Student: The target is TonB from Alteromonadales: MRRILFLTSALALSACNSTSVVQDSGIQPIDFVGDKNALEKMWIVSKNDYPIYPTDAARRGISGCVDFSFVIDSEGKAQNIQVIKAIPDSTFISSATKSLKKFRWQPTKSNDERQPAITTLQLDFSTTPVMKVAECIAGDA

The starting binder is: EKTYRFNVKARPNDDTEGYDVEVTVSSDRVTVTLYGPPPSDDLELVIATEEIDGGLVPVPYYERKDDDDDQ

In silico complex, binder last:
């Protein structure tokens, strides 16, 4: 048998394989930012993981927060995680991010289609009964 | 929104007073509150999750910071 010199056009090869995305079907997420009542009608937290309070911050009495924006995908996982607030600076980001990545959501009966959702979650770290960091108190009703 | 309050010992067999921890959970916010300084620099507070009666419940404990160097 002779070797066949492939004259294959490169076209056919590269067409299909590298463009997979995490999202099921490319359904656009609905924006529920600032509307937690509407989000709760579609998605319920089914698993969460609590952040580790960084030991140095706890010993120094440093309180703070991290607020995230993200997408709940059709599998009930957080995707496209963005830090929208972190106080003080990077102190709590790593712990908070690790916790958020372990959260899971289940769709409600009103969401049989597993509609992806844009939402937020704030993780607070406090050494006092009432949060004293003003930038972390925002969002009262 | 649910609030959980714990008194956590630095070691399993510790007879001293523990360390108060509070966890508050809602759909858009989780708050971890530590009352007072941690027991030592060698310990970090871990809040595991256990399934109890079909629900996920936080279970805090102090664990030695990792010694990954070598087994």
């Amino acid at each position: 048998m002779r070797r066949i010199l492939f004259l294959t056009s490169a076209l056919a090869l590269s067409a299909c394989n590298s463009t997979s995305v995490v999202q099921d079907s490319g359904i656009q997420p609905i924006d529920f930012v600032g509307d937690k009542n509407a989000l709760e009608k579609m998605w319920i937290v089914s698993k969460n993981d609590y952040p580790i309070y960084p030991t140095d911050a706890a010993r120094r009495g440093i309180s703070g927060c991290v607020d995230f924006s993200f997408v709940i995908d059709s599998e009930g996982k957080a995707q496209n995680i963005q830090v929208i607030k972190a106080i003080p600076d990077s102190t709590f980001i790593s712990s908070a991010t690790k916790s958020l990545k372990k959260f899971r959501w289940q769709p409600t009966k009103s969401n049989d289609e597993r509609q992806p959702a844009i939402t937020t979650l704030q993780l607070d770290f406090s050494t006092t009964p009432v949060m004293k960091v003003a930038e972390c108190i925002a969002g009262d009703a | 929104e649910k609030t959980y309050r714990f008194n956590v010992k630095a070691r399993p067999n510790d007879d001293t007073e523990g360390y108060d921890v509070e966890v508050t959970v809602s759909s858009d916010r989780v708050t971890v509150t530590l009352y007072g300084p941690p027991p030592s620099d060698d310990l970090e507070l871990v809040i595991a999750t256990e399934e109890i009666d079909g629900g996920l419940v936080p279970v805090p404990y102090y664990e030695r910071k990792d010694d990954d160097d070598d087994q």

Tutor: All structures here are computed, and every verdict on binding is a prediction from a modeled interface, not a measurement.

Student: What does Asp41Pro/Ile47Val do to the binder?

Tutor: Asp41 forms a salt bridge with the target's Arg59, and Ile47 rests against its Tyr50. The variant ranks lower, so the starting design remains the parent. Both new residues keep those partners, but proline cannot pair charges, which may be the cost.

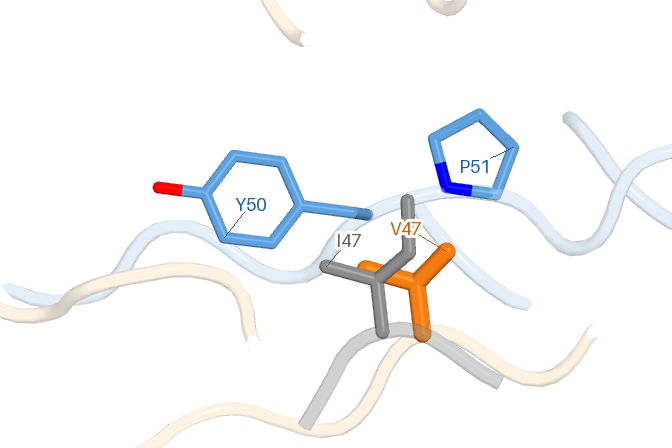
Ile47Val near Tyr50 and Pro51, with the old side chain gray, the new one orange and target residues blue. Here and below, any dashes link polar atoms that lie close in one sampled model; the text goes by what most predictions agree on, which may be fewer bonds.

Student: And Asp28Glu/Pro39Leu?

Tutor: Asp28 makes a backbone hydrogen bond with the target's Gln122, while Pro39 has no lasting contact. This step is predicted to bind far worse. Glu28 and Leu39 reach the target's Lys36 and Arg59, but the binder shifts and its Val30 leaves target Leu123, perhaps outweighing those gains.

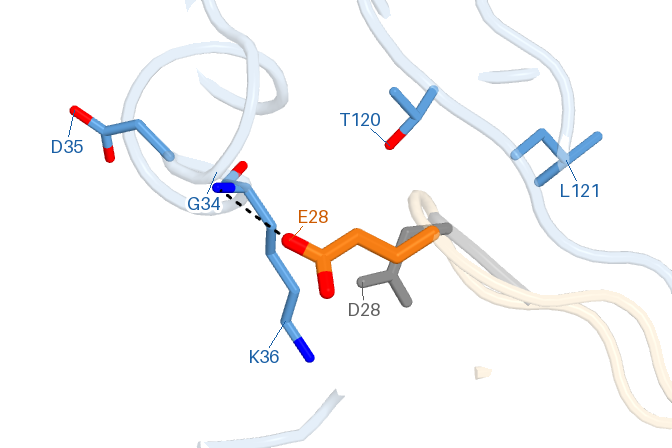
Asp28Glu beside the target's Lys36, Thr120 and Leu121.

Student: How about Thr49Pro/Leu56Glu?

Tutor: Thr49 hydrogen-bonds to the backbone of target Asn48, and Leu56 lies against target Ser46 and Lys47. The pair ranks higher and becomes the parent. Pro49 meets the target's Tyr50, Glu56 hydrogen-bonds to Asn48's side chain and backbone, and binder Val30 gains target Phe103. A ring against the aromatic and a carboxylate at the polar edge both seem apt, though neither is tested alone.

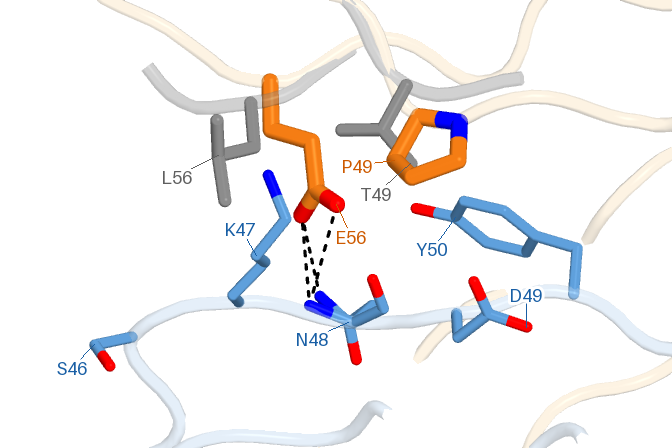
Thr49Pro/Leu56Glu along target residues Ser46 to Tyr50.

Student: What comes of Val32Asn/Thr33Leu/Ser40Gln?

Tutor: Val32 contacts the target's Pro51 and pairs its backbone with Asp124 and Ser126. Thr33 touches that serine, and Ser40 grazes target Arg59. The variant ranks far lower, with no reliable placement on the target. A polar amide against Pro51 is a plausible culprit.

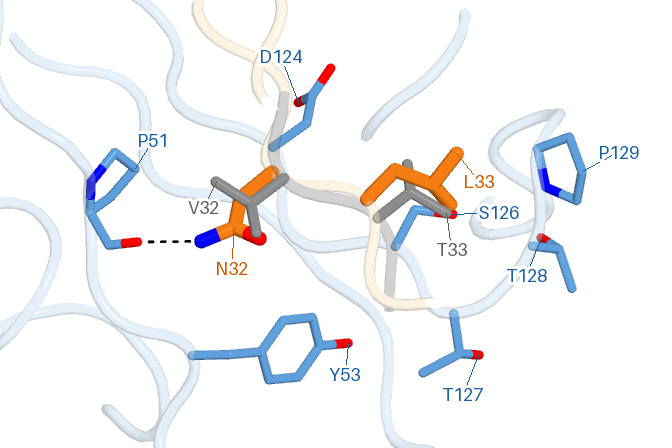
Val32Asn/Thr33Leu near the target's Pro51, Asp124 and Ser126.

Student: What about Glu44Arg/Leu45Phe/Glu56Asp?

Tutor: Glu44 leans on the target's Ile52, Leu45 brushes Ile52 and Tyr53, and Glu56 bonds to its Asn48. This step underperforms badly in silico. Arg44 and Phe45 only skim the surface, and Asp56 holds no stable contact, probably being too short to reach Asn48.

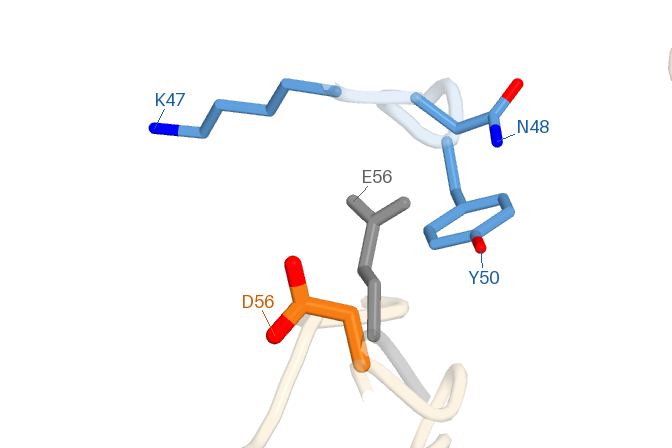
Glu56Asp near the target's Lys47, Asn48 and Tyr50.

Student: And Val30Ile/Val32Ile/Glu63Arg?

Tutor: Val30 sits among the target's Tyr50, Phe103 and Leu123, Val32 is on its Pro51, and Glu63 has no regular partner. The trio is predicted to bind better and is carried forward. Ile30 adds target Asn48, Ile32 keeps the same contacts, and Arg63 grazes target Ile52. Isoleucine likely fills this hydrophobic patch more fully while still suiting a strand, whose backbone pairing with the target survives.

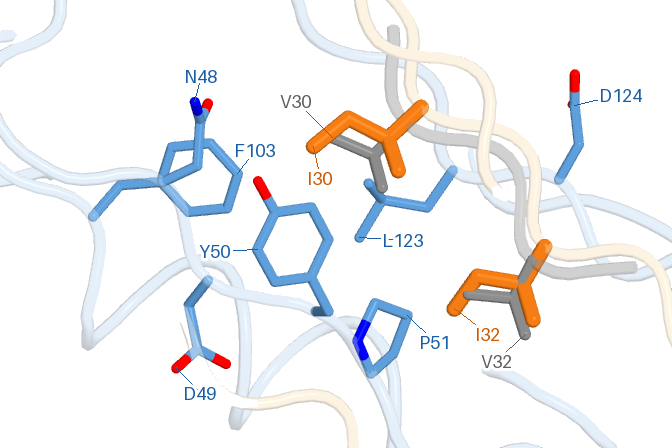
Val30Ile/Val32Ile among the target's Tyr50, Pro51, Phe103 and Leu123.

Student: How does Val25Ala/Ile30Asn fare?

Tutor: Both original residues press on the target's Tyr50, with Ile30 also filling the patch beside it. The variant ranks far lower, and its binding mode cannot be modeled with confidence. Shrinking one side chain and making the other polar probably undermines the hydrophobic center.

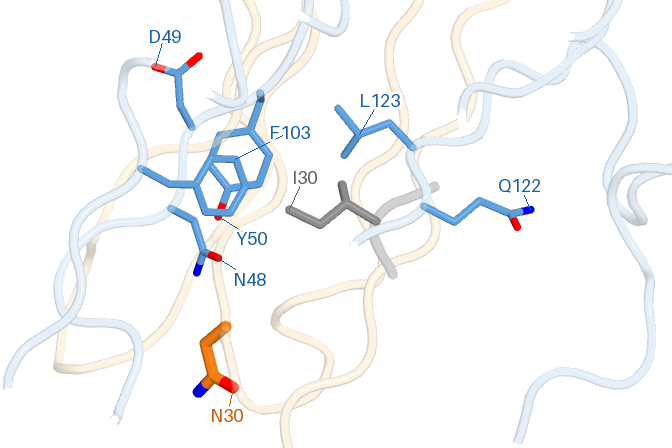
Ile30Asn near the target's Tyr50, Phe103 and Leu123, with the variant laid onto the parent's pose.

Student: And Val25Ala with Ile47Gly?

Tutor: Val25 and Ile47 both contact target Tyr50. The change is computed to be strongly unfavorable. Ala25 still touches the ring, but Gly47 leaves it, and binder Ile30 loses target Asn48 and Leu123. Glycine may both open a gap and loosen its strand.

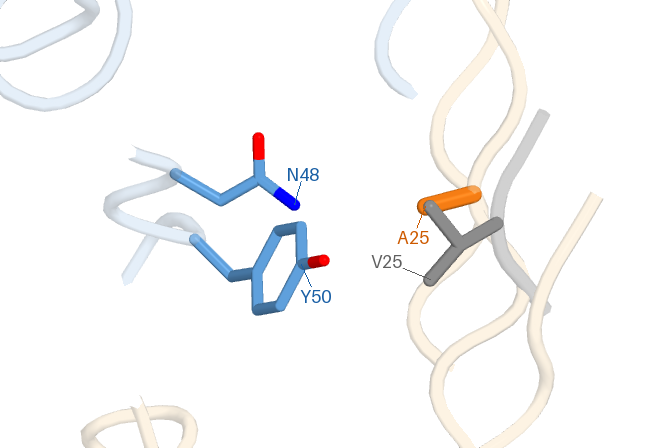
Val25Ala beside the target's Asn48 and Tyr50.

Student: What does Leu43Met/Pro58Asn/Asp70Glu do?

Tutor: Leu43's backbone bonds to the target's Thr55, Pro58 lies on its Tyr50, and Asp70 brushes its Lys98. This step ranks far lower. Met43 and Glu70 make no lasting contact, and Asn58 trades Tyr50 for a hydrogen bond to target Asp49, apparently a poor exchange.

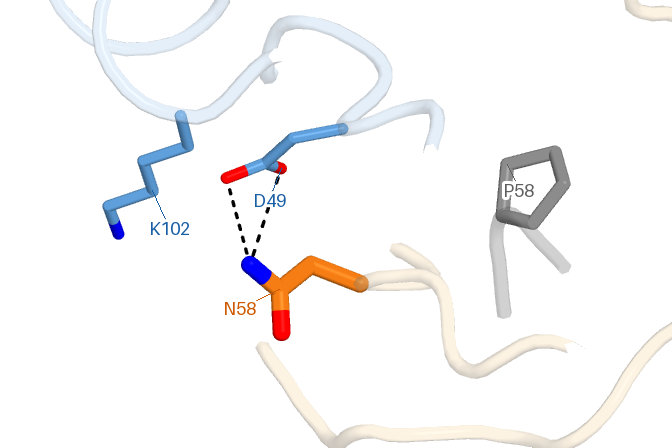
Pro58Asn near the target's Asp49 and Lys102, with the parent laid onto the new pose.

Student: And Arg29Ala/Pro58Tyr?

Tutor: Arg29 touches the target's Gln122, forms a salt bridge with Asp124 and bonds to the backbone of Cys136. Pro58 is on target Tyr50. The pair is predicted to bind worse. Tyr58 keeps that contact and bonds to target Asn48's backbone, but Ala29 retains only Gln122, so arginine's lost polar links are the likelier cause.

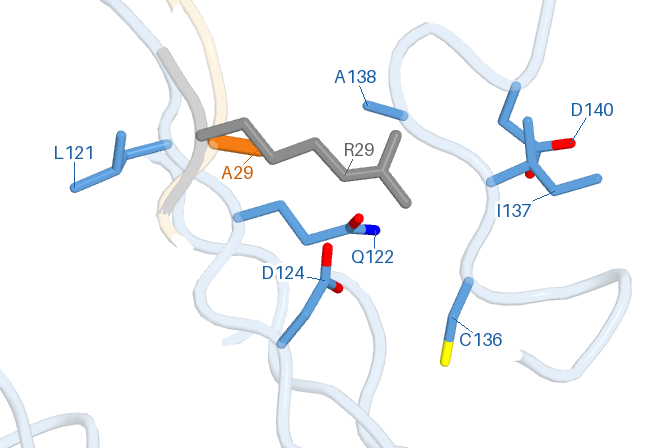
Arg29Ala near the target's Gln122, Asp124 and Cys136.

Student: What about Arg29Val/Lys65Asp?

Tutor: Arg29 has those same links, while Lys65 skims the target's Thr55 and Asp56. The variant underperforms by a wide margin in silico. Val29 hardly reaches the target, and Asp65 has no stable partner. Losing the salt bridge probably hurts again, and an acid near target Asp56 may add repulsion.

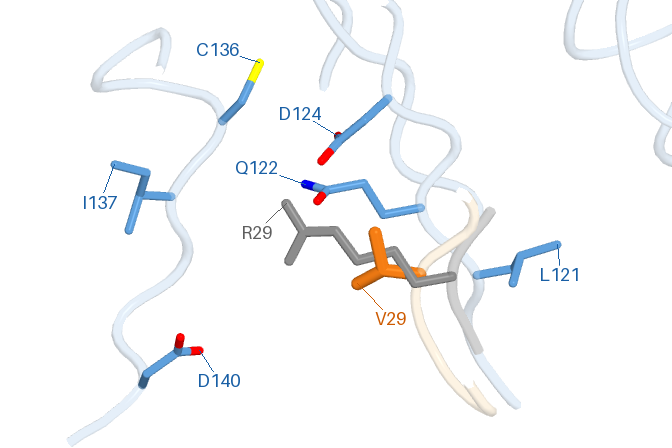
Arg29Val near the target's Leu121, Gln122 and Asp124.

Student: How about Glu44Trp/Pro58Ala?

Tutor: Glu44 contacts target Ile52, and Pro58 contacts target Tyr50. This step ranks far lower and yields no trustworthy complex. Tryptophan may be too bulky or alanine too small, but no contacts are available to decide.

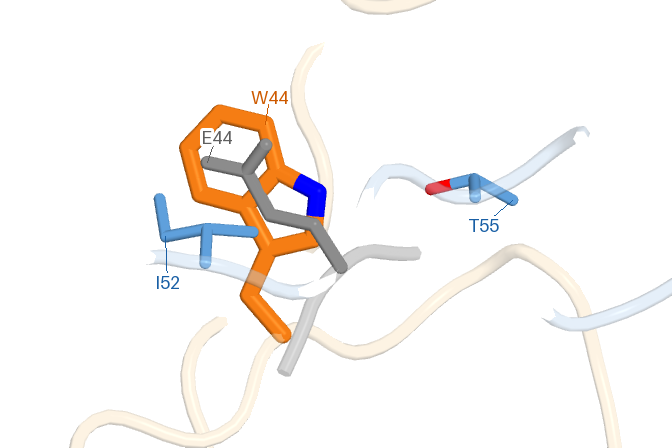
Glu44Trp beside the target's Ile52 and Thr55.

Student: And Asp28Ser/Ile30Val/Leu43Gly?

Tutor: Asp28 and Leu43 use their backbones to bond to the target's Gln122 and Thr55, and Ile30 fills the hydrophobic patch. The change is computed to be unfavorable. Both bonds survive and Ser28 touches target Lys36, but Val30 loses target Asn48. That fits a preference for isoleucine, although a flexible Gly43 could also matter.

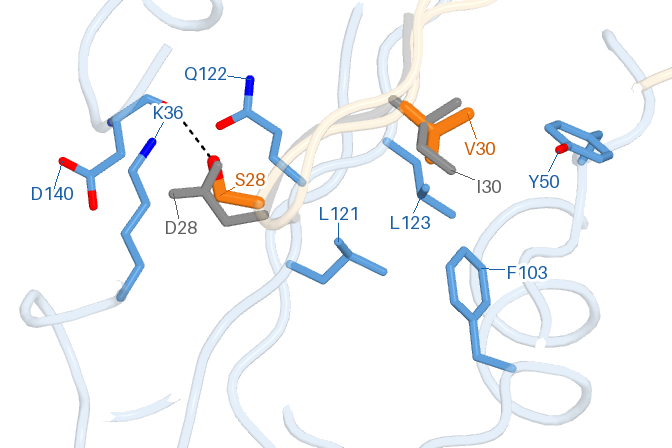
Ile30Val/Asp28Ser near the target's Lys36, Tyr50, Phe103 and Gln122.

Student: What happens with Ile30Asn/Ile32Val/Pro39Leu?

Tutor: Ile30 occupies that patch, Ile32 covers target Pro51, and Pro39 has no regular contact. The variant is predicted to bind much worse. Val32 keeps its partners, and Leu39 grazes the target's Thr55 and Arg59. Asn30 hydrogen-bonds to target Asn48 but abandons Tyr50 and Phe103, suggesting that a polar bond cannot replace hydrophobic packing here.

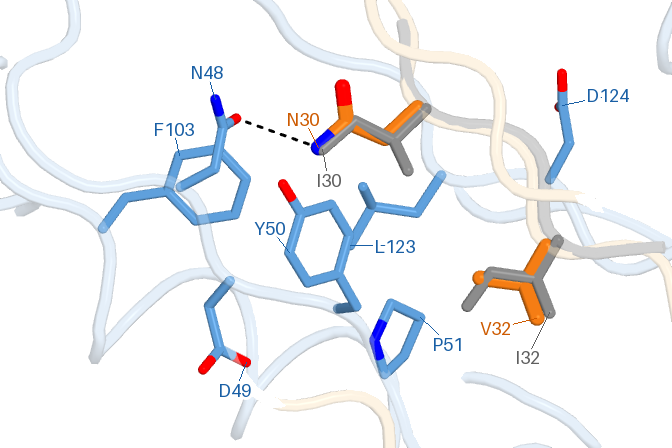
Ile30Asn/Ile32Val among the target's Asn48, Tyr50, Pro51 and Phe103.

Student: And Asp41Leu/Pro58Glu/Arg63Ala?

Tutor: Asp41 pairs with the target's Arg59, Pro58 rests on its Tyr50, and Arg63 brushes its Ile52. The trio ranks far lower, with no dependable pose. A charge may suit Tyr50's ring poorly, though any of the three could be responsible.

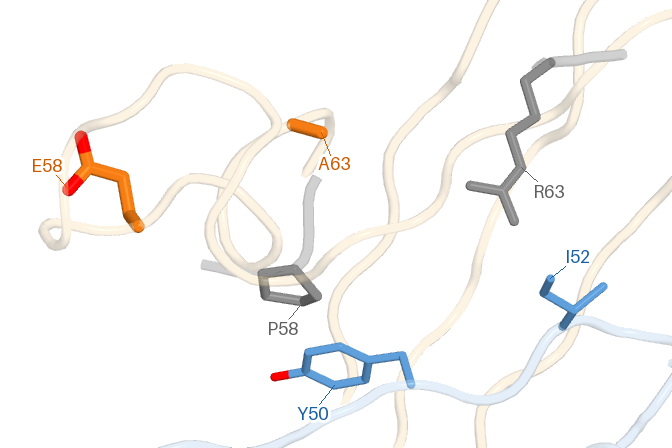
Pro58Glu/Arg63Ala near the target's Tyr50 and Ile52, with the variant laid onto the parent's pose.

Student: What about Asp41Pro/Ile47Val on the current parent?

Tutor: Asp41 still has its salt bridge to target Arg59, and Ile47 touches target Tyr50. The pair outperforms the parent in silico and is kept. Pro41 lies against Arg59, Val47 holds Tyr50, and binder Val46 gains target Ile52. These same substitutions ranked lower in the starting design, so context evidently matters, though the contacts don't fully explain the reversal.

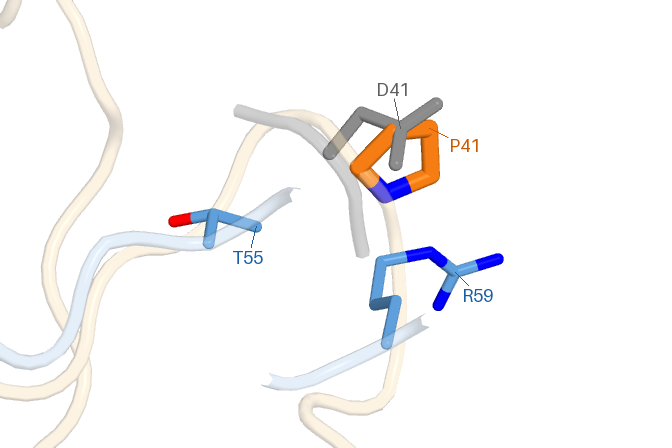
Asp41Pro beside the target's Thr55 and Arg59.

Student: Which design comes out best?

Tutor: This one, carrying Val30Ile/Val32Ile/Asp41Pro/Ile47Val/Thr49Pro/Leu56Glu/Glu63Arg. It ranks far higher than the start, with a confidently predicted interface.

Its sequence is: EKTYRFNVKARPNDDTEGYDVEVTVSSDRITITLYGPPPSPDLELVVAPEEIDGGEVPVPYYRRKDDDDDQ

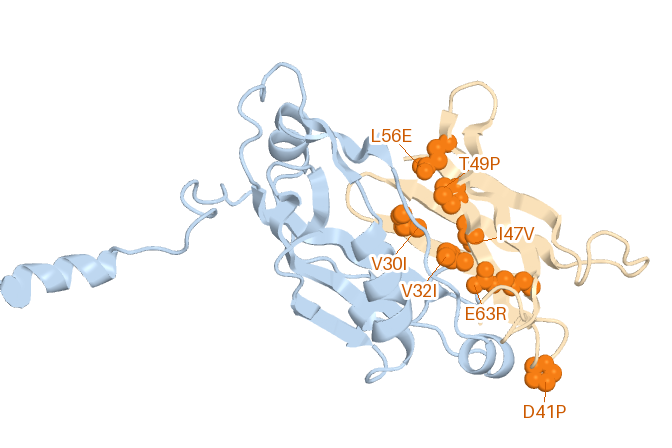
The final complex, with the target pale blue, the binder pale orange and side chains that differ from the start as orange spheres.

Student: So what does this target want from a binder?

Tutor: The predictions favor a strand, binder residues 28 to 34, that pairs its backbone with the target's Gln122, Asp124 and Ser126. On it, they favor isoleucine at 30 against target Tyr50, Phe103 and Leu123, a branched hydrophobe at 32 over Pro51, and arginine at 29 for Asp124.

They also favor surrounding Tyr50 with nonpolar side chains: the binder's Val23, Val25, Val47, Pro49 and Pro58. At the edges, binder Glu56 reaches target Asn48, and binder Pro38 and Pro41 meet target Arg59, with Pro41 favored only alongside Val47 in the later background.

They disfavor variants with asparagine at 30 or 32, glycine at 47, a shortened side chain at 29 or 56, or a replacement for Pro39, Glu44 or Pro58. Every step combines substitutions, so each single-position preference remains an inference.